Substitutions in a nanobody against a DUF2262 protein

The target is a DUF2262 domain-containing protein from Eubacteriales, and the sequence used may be just one domain of it. Its binding site spans several strands and neighbouring loops, where acidic side chains mix with small polar and hydrophobic ones. The binder is a 113-residue nanobody, numbered sequentially along its chain rather than by an antibody scheme. Every structure and every change in binding described here was computed, not measured.

Target sequence: MIKFDEELELYTTEIDGVIFTWEEEPPKDAEEQAAEAAANYRERLPEIIAFMLPSLRQMYGEVTAEEAARKIGRPSIDLDAGQVSYCEQRFDDMHIFSFEFSGDDFQELDYLSIDG

Starting nanobody: DVQLVESGGGLVQPGGSLRLSCAASESIRSFVFIAWYRQGPGEQRELVAVIDFTLKTKYADSVKGRFTISRDNAKNMVYLLMSNLRPEDTAVYYCNRGERYPWGQGTQVTVSS

Each mutant was built on the working design, the best one so far, and compared with it. Substitutions always refer to the nanobody.

Mutant 1. Ala35, a CDR1 residue with no steady target contact, was changed to Tyr. Predicted affinity was much lower, and no reliable complex could be modelled. Lost contacts cannot explain this, but the position may lack room for a large ring. The starting sequence remained the working design.

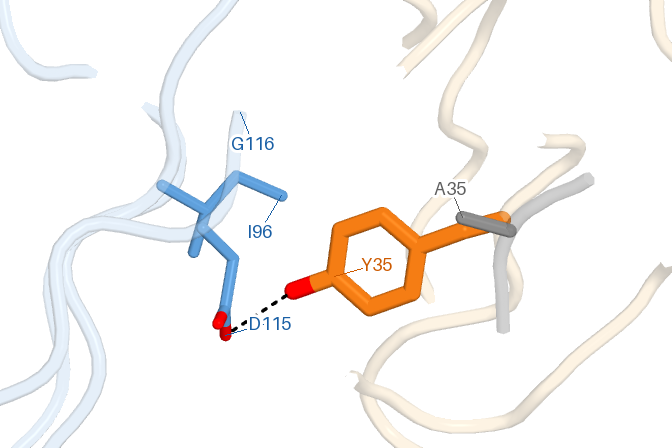
Ala35 to Tyr near target Ile96, Asp115 and Gly116, with the old side chain gray, the new one orange and target residues blue. In every panel, a dashed line is a polar contact in that particular model; a bond that most other predictions lack is treated as absent in the text.

Mutant 2. CDR2 received Leu55 to Phe and Tyr59 to Pro. The leucine had rested against target Glu7 and Leu8, while the tyrosine only grazed target Met94. The pair was rejected, with far lower predicted affinity and an uncertain binding mode. Phenylalanine may have been too bulky, or proline may have distorted the backbone.

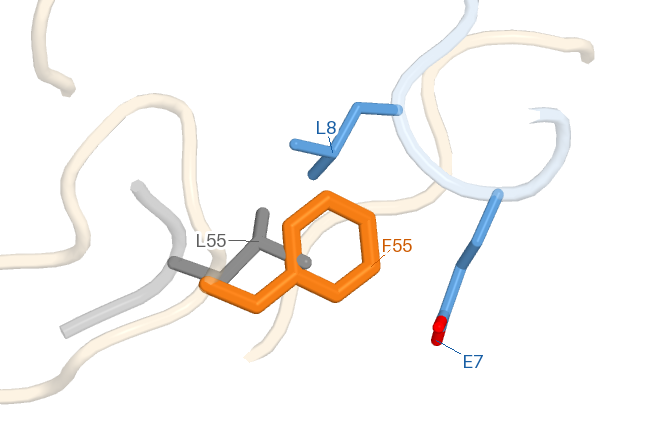
Leu55 to Phe beside target Glu7 and Leu8.

Mutant 3. Arg29 to His in CDR1 was combined with Glu99 to Tyr in CDR3. The arginine had formed salt bridges with target Glu9, Glu23 and Glu24. The glutamate had lain against the like-charged target Asp115, hydrogen bonding to it through its own backbone. Predicted affinity was lower, so neither was kept. His29 hydrogen bonded to the backbone of target Glu9 and packed against Glu9, Leu10 and Glu23, without salt bridges. Tyr99 kept only the backbone bond. Nanobody Arg100 gained contact with target Tyr111, but nanobody Ser27 lost its bond to target Glu23. The lost polar contacts may have outweighed relief of the repulsion.

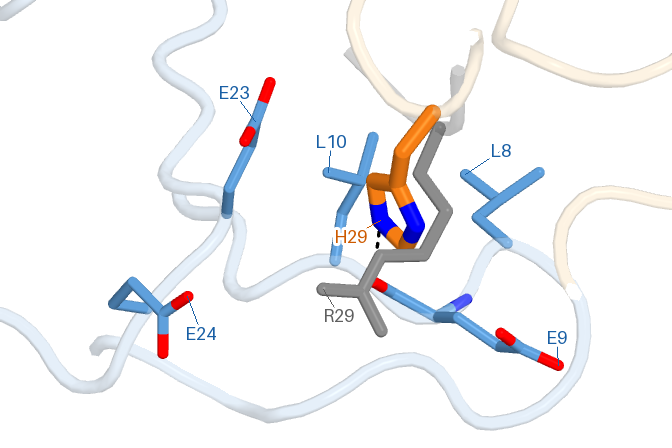
Arg29 to His among target Glu9, Leu10, Glu23 and Glu24.

Mutant 4. CDR3 received Glu99 to Val and Arg100 to Pro, replacing the residue beside target Asp115 and the salt-bridge partner of target Glu100. This gave much lower predicted affinity, and the mutant was dropped. No dependable pose emerged. Proline cannot form that bridge and may have bent the short loop, although valine could also have contributed.

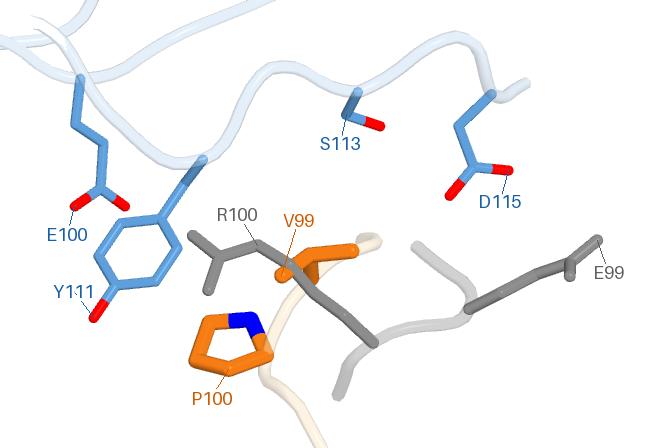
Glu99 to Val and Arg100 to Pro, laid onto the earlier pose, near target Glu100, Tyr111 and Asp115.

Mutant 5. Phe53 to Glu in CDR2 came with Tyr101 to Asn in CDR3. The phenylalanine had packed against target Leu10, Thr21, Ser76 and Cys87, whereas the tyrosine only brushed target Glu100. Predicted affinity was far lower, the pose was uncertain, and the working design stood. An acid is probably a poor replacement for a ring on this uncharged patch, but the loss of Tyr101 may also have mattered.

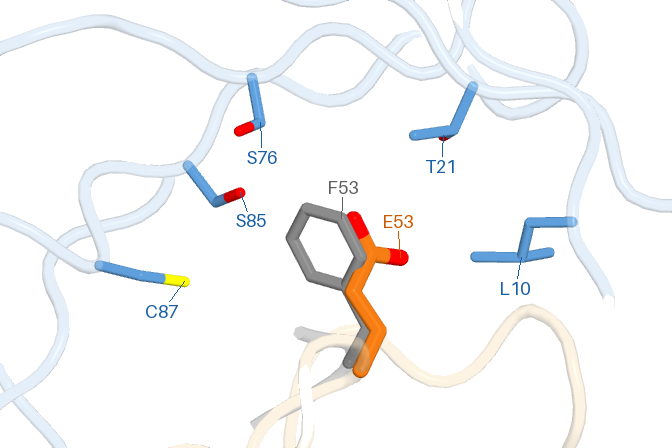
Phe53 to Glu, overlaid on the earlier pose, near target Leu10, Thr21, Ser76 and Cys87.

Mutant 6. Phe53, on that same patch, was changed to Tyr alone. Predicted affinity was higher, and this became the working design. The ring still packed against target Leu10, Thr21, Ser76 and Cys87, and the side chain now hydrogen bonded to Ser76. The hydroxyl probably helped by finding a polar partner at no cost to packing.

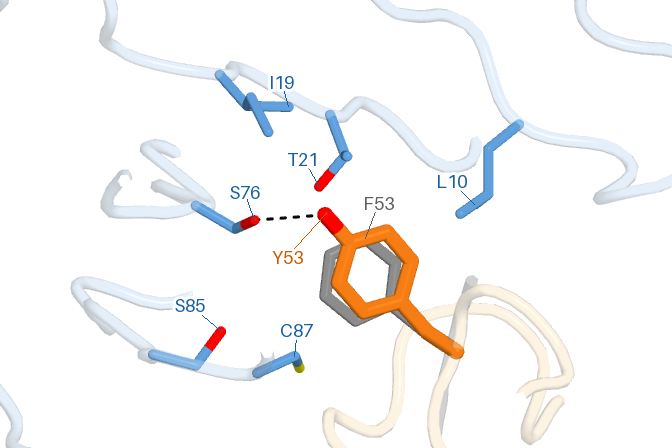
Phe53 to Tyr among target Leu10, Thr21, Ser76 and Cys87.

Mutant 7. Phe33 to Tyr in CDR1 was paired with Tyr101 to Asp. The phenylalanine had lain against target Ile96 and Asp115, and the tyrosine had marginal contact with target Gln83. With much lower predicted affinity and no trustworthy pose, the pair was discarded. The hydroxyl may have crowded position 33, or the aspartate may have been repelled by the acidic target.

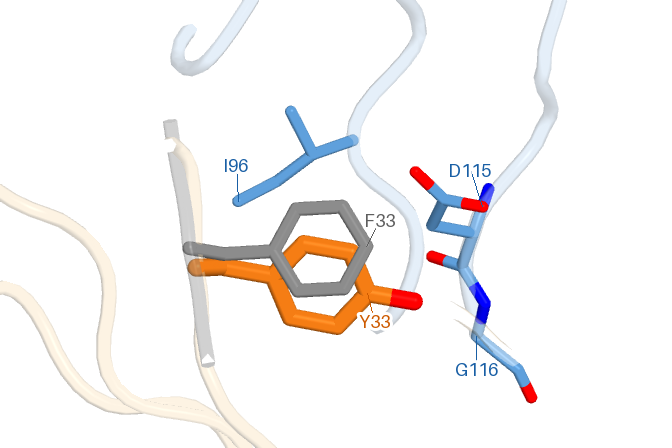
Phe33 to Tyr near target Ile96, Asp115 and Gly116.

Mutant 8. CDR1 received Arg29 to Lys and Phe31 to Leu. In the working design, the arginine packed against target Glu9, Leu10 and Glu23, bonded to the Glu23 backbone, and formed salt bridges with Glu23 and Glu24. The phenylalanine had no steady target contact. Together they gave higher predicted affinity, and both were carried forward. Lys29 kept the packing and hydrogen bonded to the backbone of target Glu9, but formed no salt bridges, and Leu31 also lacked steady contact. The contacts do not explain the gain, especially as His29 had made the same ones. Lysine's retained charge or an effect of Leu31 on loop shape might have helped.

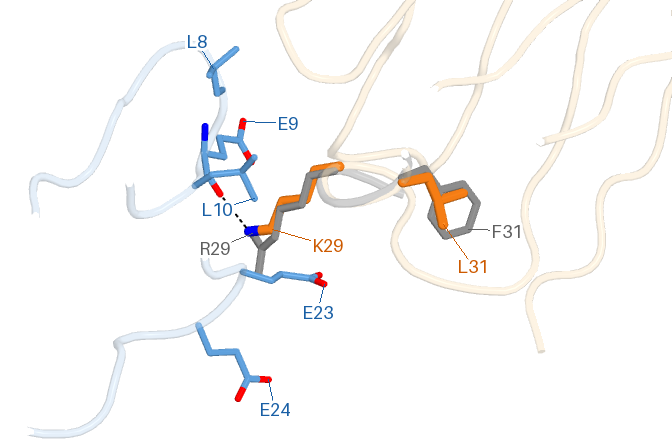
Arg29 to Lys and Phe31 to Leu, with target Glu9, Leu10, Glu23 and Glu24.

Mutant 9. Leu55 to Val was combined with Arg100 to Tyr. The leucine had packed against target Glu7 and Leu8, and the arginine had bridged to target Glu100 while lying against Tyr111. Predicted affinity was much lower, and both were rejected. The shorter Val55 only skimmed target Leu8. Tyr100 packed against target Tyr111, Leu112 and Ser113 and bonded to the Leu112 backbone, while nanobody Glu99 stopped packing against target Asp115. The new contacts apparently could not repay the lost salt bridge and packing.

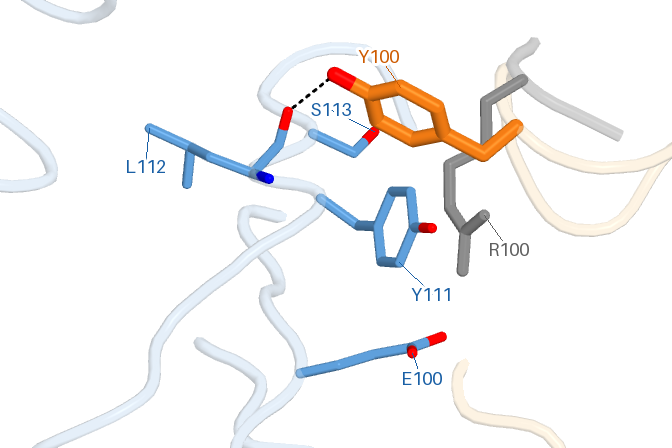
Arg100 to Tyr near target Glu100, Tyr111, Leu112 and Ser113.

Mutant 10. Lys56, a CDR2 residue without steady target contact, was changed to Glu, and Arg100, the partner of target Glu100 and Tyr111, to Phe. The mutant was set aside for its far lower predicted affinity. Glu56 made no steady contact, and Phe100 lay against target Tyr111 and Ser113. Nanobody Lys58 gained a bond to the backbone of target His95 and nanobody Lys64 a salt bridge with target Asp93, while nanobody Val32 left target Gln83. Both substitutions made the nanobody more negative, which probably suited this acidic surface poorly.

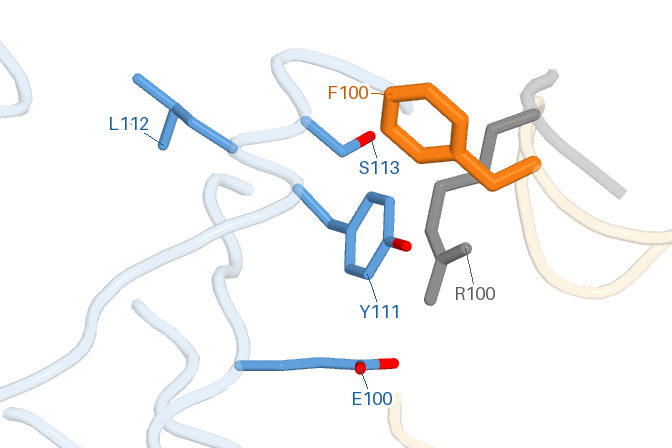
Arg100 to Phe near target Glu100, Tyr111 and Ser113.

Mutant 11. Tyr53, which covered target Leu10, Thr21, Ser76 and Cys87 and bonded to Ser76, was changed to Lys. Predicted affinity was lower, so tyrosine stayed. Lys53 hydrogen bonded to target Thr21 and Ser76 but lost the packing, and nanobody Lys58 bonded to the backbone of target His95. Hydrogen bonds alone seemed unable to replace the ring.

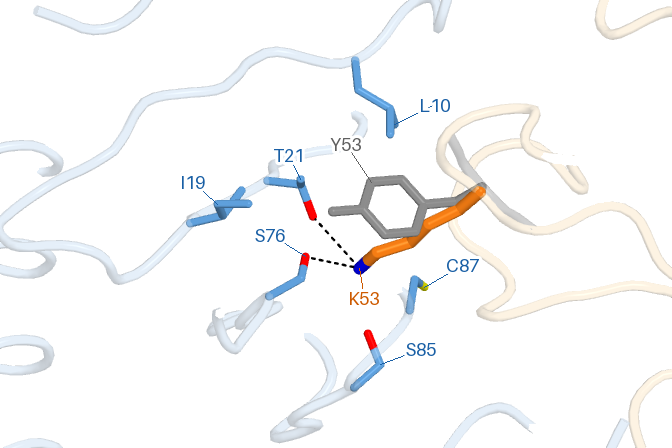
Tyr53 to Lys among target Leu10, Thr21, Ser76 and Cys87.

Mutant 12. Tyr53 to Leu placed an aliphatic side chain on the same patch. This gave lower predicted affinity and was not kept. Leu53 only grazed target Leu8, Leu10, Thr21, Ser76 and Ser85, although nanobody Lys58 again bonded to the backbone of target His95. Leucine is hydrophobic, but it probably lacked the reach and flat face needed here.

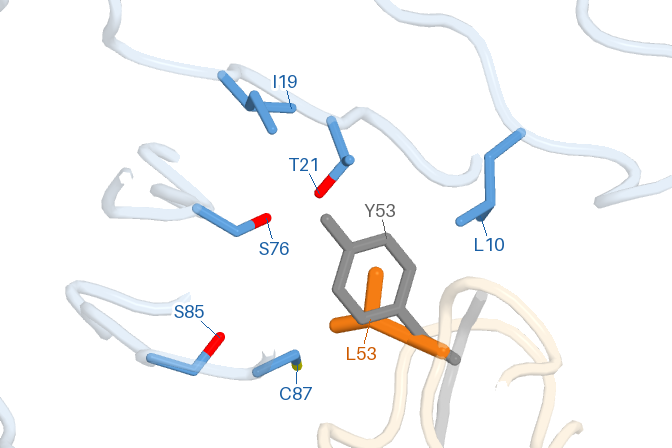
Tyr53 to Leu among target Leu10, Thr21, Ser76 and Ser85.

Mutant 13. Ser30 to Leu in CDR1 accompanied Tyr101 to Ser. The serine had packed against and hydrogen bonded to target Glu23, while the tyrosine just reached target Glu100. Predicted affinity was far lower, with no convincing complex, and the pair was dropped. Leucine's side chain cannot bond to a carboxylate. However, every mutant lacking Tyr101 had lost its pose, so that residue may have supported the nanobody's own structure.

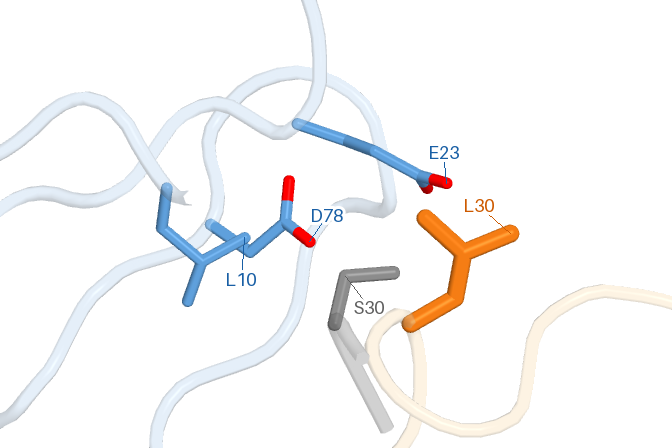
Ser30 to Leu, placed on the earlier pose, near target Leu10, Glu23 and Asp78.

Mutant 14. Phe33 to Gln was paired with Glu99 to Ser. Both old residues had packed against target Asp115, with the phenylalanine also touching Ile96 and the glutamate making its backbone bond to Asp115. Predicted affinity came out higher, making this the working design. Gln33 kept the Ile96 contact, and Ser99 hydrogen bonded through both backbone and side chain to the backbone of target Gly116. Nanobody Tyr37 traded its Asp115 bond for packing against Gly116, which nanobody Leu47 no longer touched. Replacing a repelled acid with a small hydrogen bonder plausibly helped, though neither substitution was tested alone.

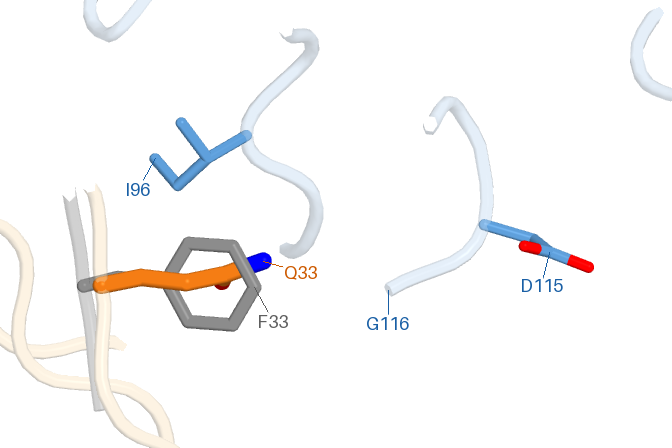
Phe33 to Gln beside target Ile96, Asp115 and Gly116.

Mutant 15. Ser30 to Asp was combined with Tyr59 to Phe. The serine had bonded to target Glu23, and the tyrosine lightly touched target Met94. Much lower predicted affinity and an unresolved pose ruled the pair out. Aspartate would probably repel Glu23, although an effect of removing the tyrosine hydroxyl could not be excluded.

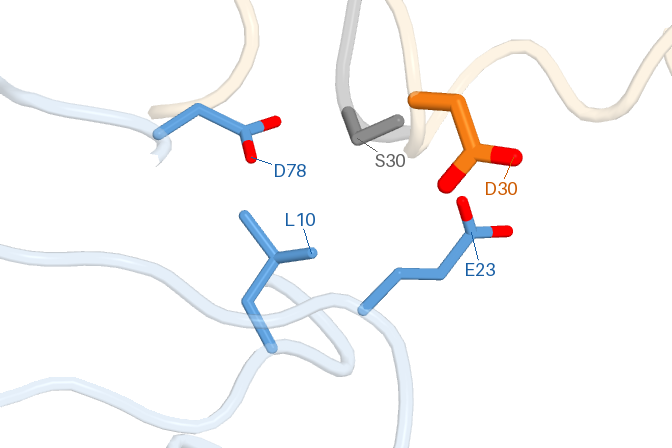
Ser30 to Asp, superimposed on the earlier pose, near target Leu10, Glu23 and Asp78.

Mutant 16. Gln33, against target Ile96, was returned to Phe, and Tyr53, on the patch around target Ser76, was changed to Leu. Predicted affinity was lower, and the working design was retained. Phe33 packed against target Ile96, Asp115 and Gly116. Nanobody Tyr37 switched from packing to hydrogen bonding with Asp115 and the Gly116 backbone, and nanobody Leu47 regained Gly116, but Ser99 lost its bonds there. Leu53 only brushed target Leu8, Leu10 and Ser85. Since Leu53 alone had been unfavorable, it may account for the decline.

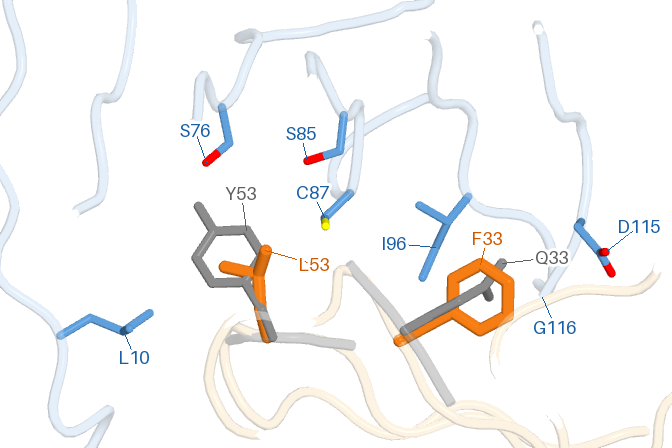
Tyr53 to Leu and Gln33 to Phe, with target Leu10, Ser85, Ile96, Asp115 and Gly116.

Mutant 17. Gln33 to Leu and Arg100 to Ile replaced the residue touching target Ile96 and the one engaging target Glu100 and Tyr111. The pair showed far lower predicted affinity and was rejected. Its complex could not be modelled reliably. Loss of the salt bridge is a plausible cause, as in the other Arg100 mutants, but leucine's share is unknown.

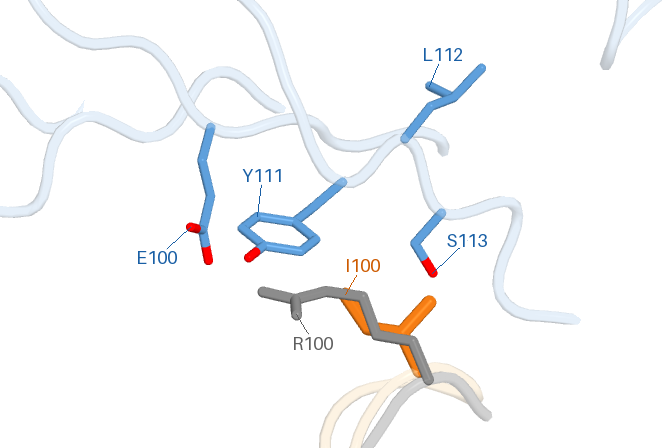
Arg100 to Ile near target Glu100, Tyr111 and Ser113.

Mutant 18. Lys29 to Tyr came with Lys58 to Ala in CDR2. The first lysine had bonded to the backbone of target Glu9 and packed against Glu9, Leu10 and Glu23, and the second had rested on target Met94. Predicted affinity was much lower, no clear pose formed, and both lysines stayed. Removing two positive charges probably weakened attraction to the acidic target.

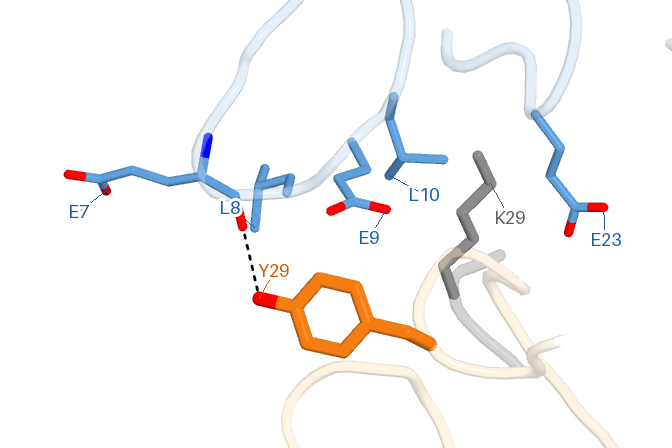
Lys29 to Tyr near target Glu9, Leu10 and Glu23.

Mutant 19. Gln33 to Tyr was paired with Asp52 to Phe in CDR2. Both old residues had touched target Ile96, and the aspartate also met Cys87. This mutant was discarded, having far lower predicted affinity and no dependable pose. Two large rings directed at the same area may have overcrowded it.

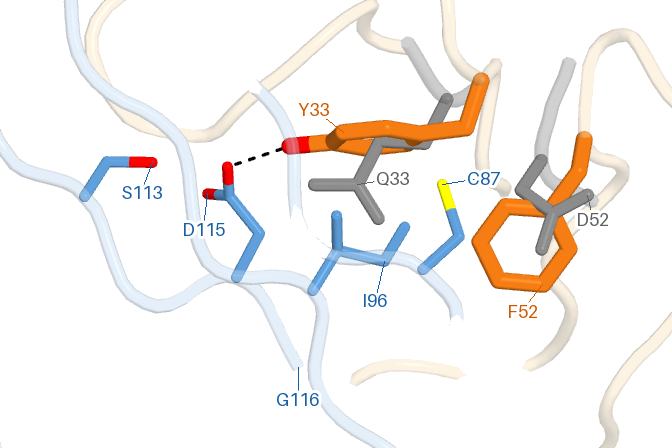
Gln33 to Tyr and Asp52 to Phe near target Cys87, Ile96, Asp115 and Gly116.

The best design overall was mutant 14, which carried Arg29 to Lys, Phe31 to Leu, Phe33 to Gln, Phe53 to Tyr and Glu99 to Ser. Its predicted affinity was much higher than that of the starting nanobody, and its interface was modelled with confidence.

Final nanobody: DVQLVESGGGLVQPGGSLRLSCAASESIKSLVQIAWYRQGPGEQRELVAVIDYTLKTKYADSVKGRFTISRDNAKNMVYLLMSNLRPEDTAVYYCNRGSRYPWGQGTQVTVSS

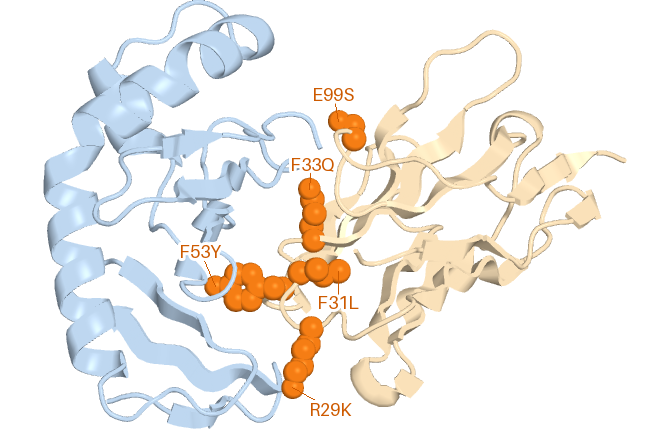
The final complex, with the target pale blue, the nanobody pale orange and side chains that differ from the start as orange spheres.

The predictions favored, most clearly, an aromatic ring at nanobody position 53 over target Leu10, Thr21, Ser76 and Cys87, preferably tyrosine with its bond to Ser76. The remaining preferences came mostly from paired substitutions and are less certain. Around target Glu9 and Glu23, they favored lysine at nanobody position 29 and a small hydrogen-bond donor at 30, with Leu31 alongside and Ser27 also bonding to Glu23. At the other end, they favored nanobody Arg100 against target Glu100 and Tyr111, and Gln33 with Ser99 near target Ile96 and Gly116. Nanobody Val32, Tyr37, Leu47, Asp52, Leu55 and Lys58 supplied the surrounding packing.

The predictions disfavored mutants that added acids, removed positive charges, introduced proline into the loops, or placed tyrosine at 33 or 35 or phenylalanine at 52. They also favored leaving nanobody Tyr59 and Tyr101 in place, even though both made little contact with the target.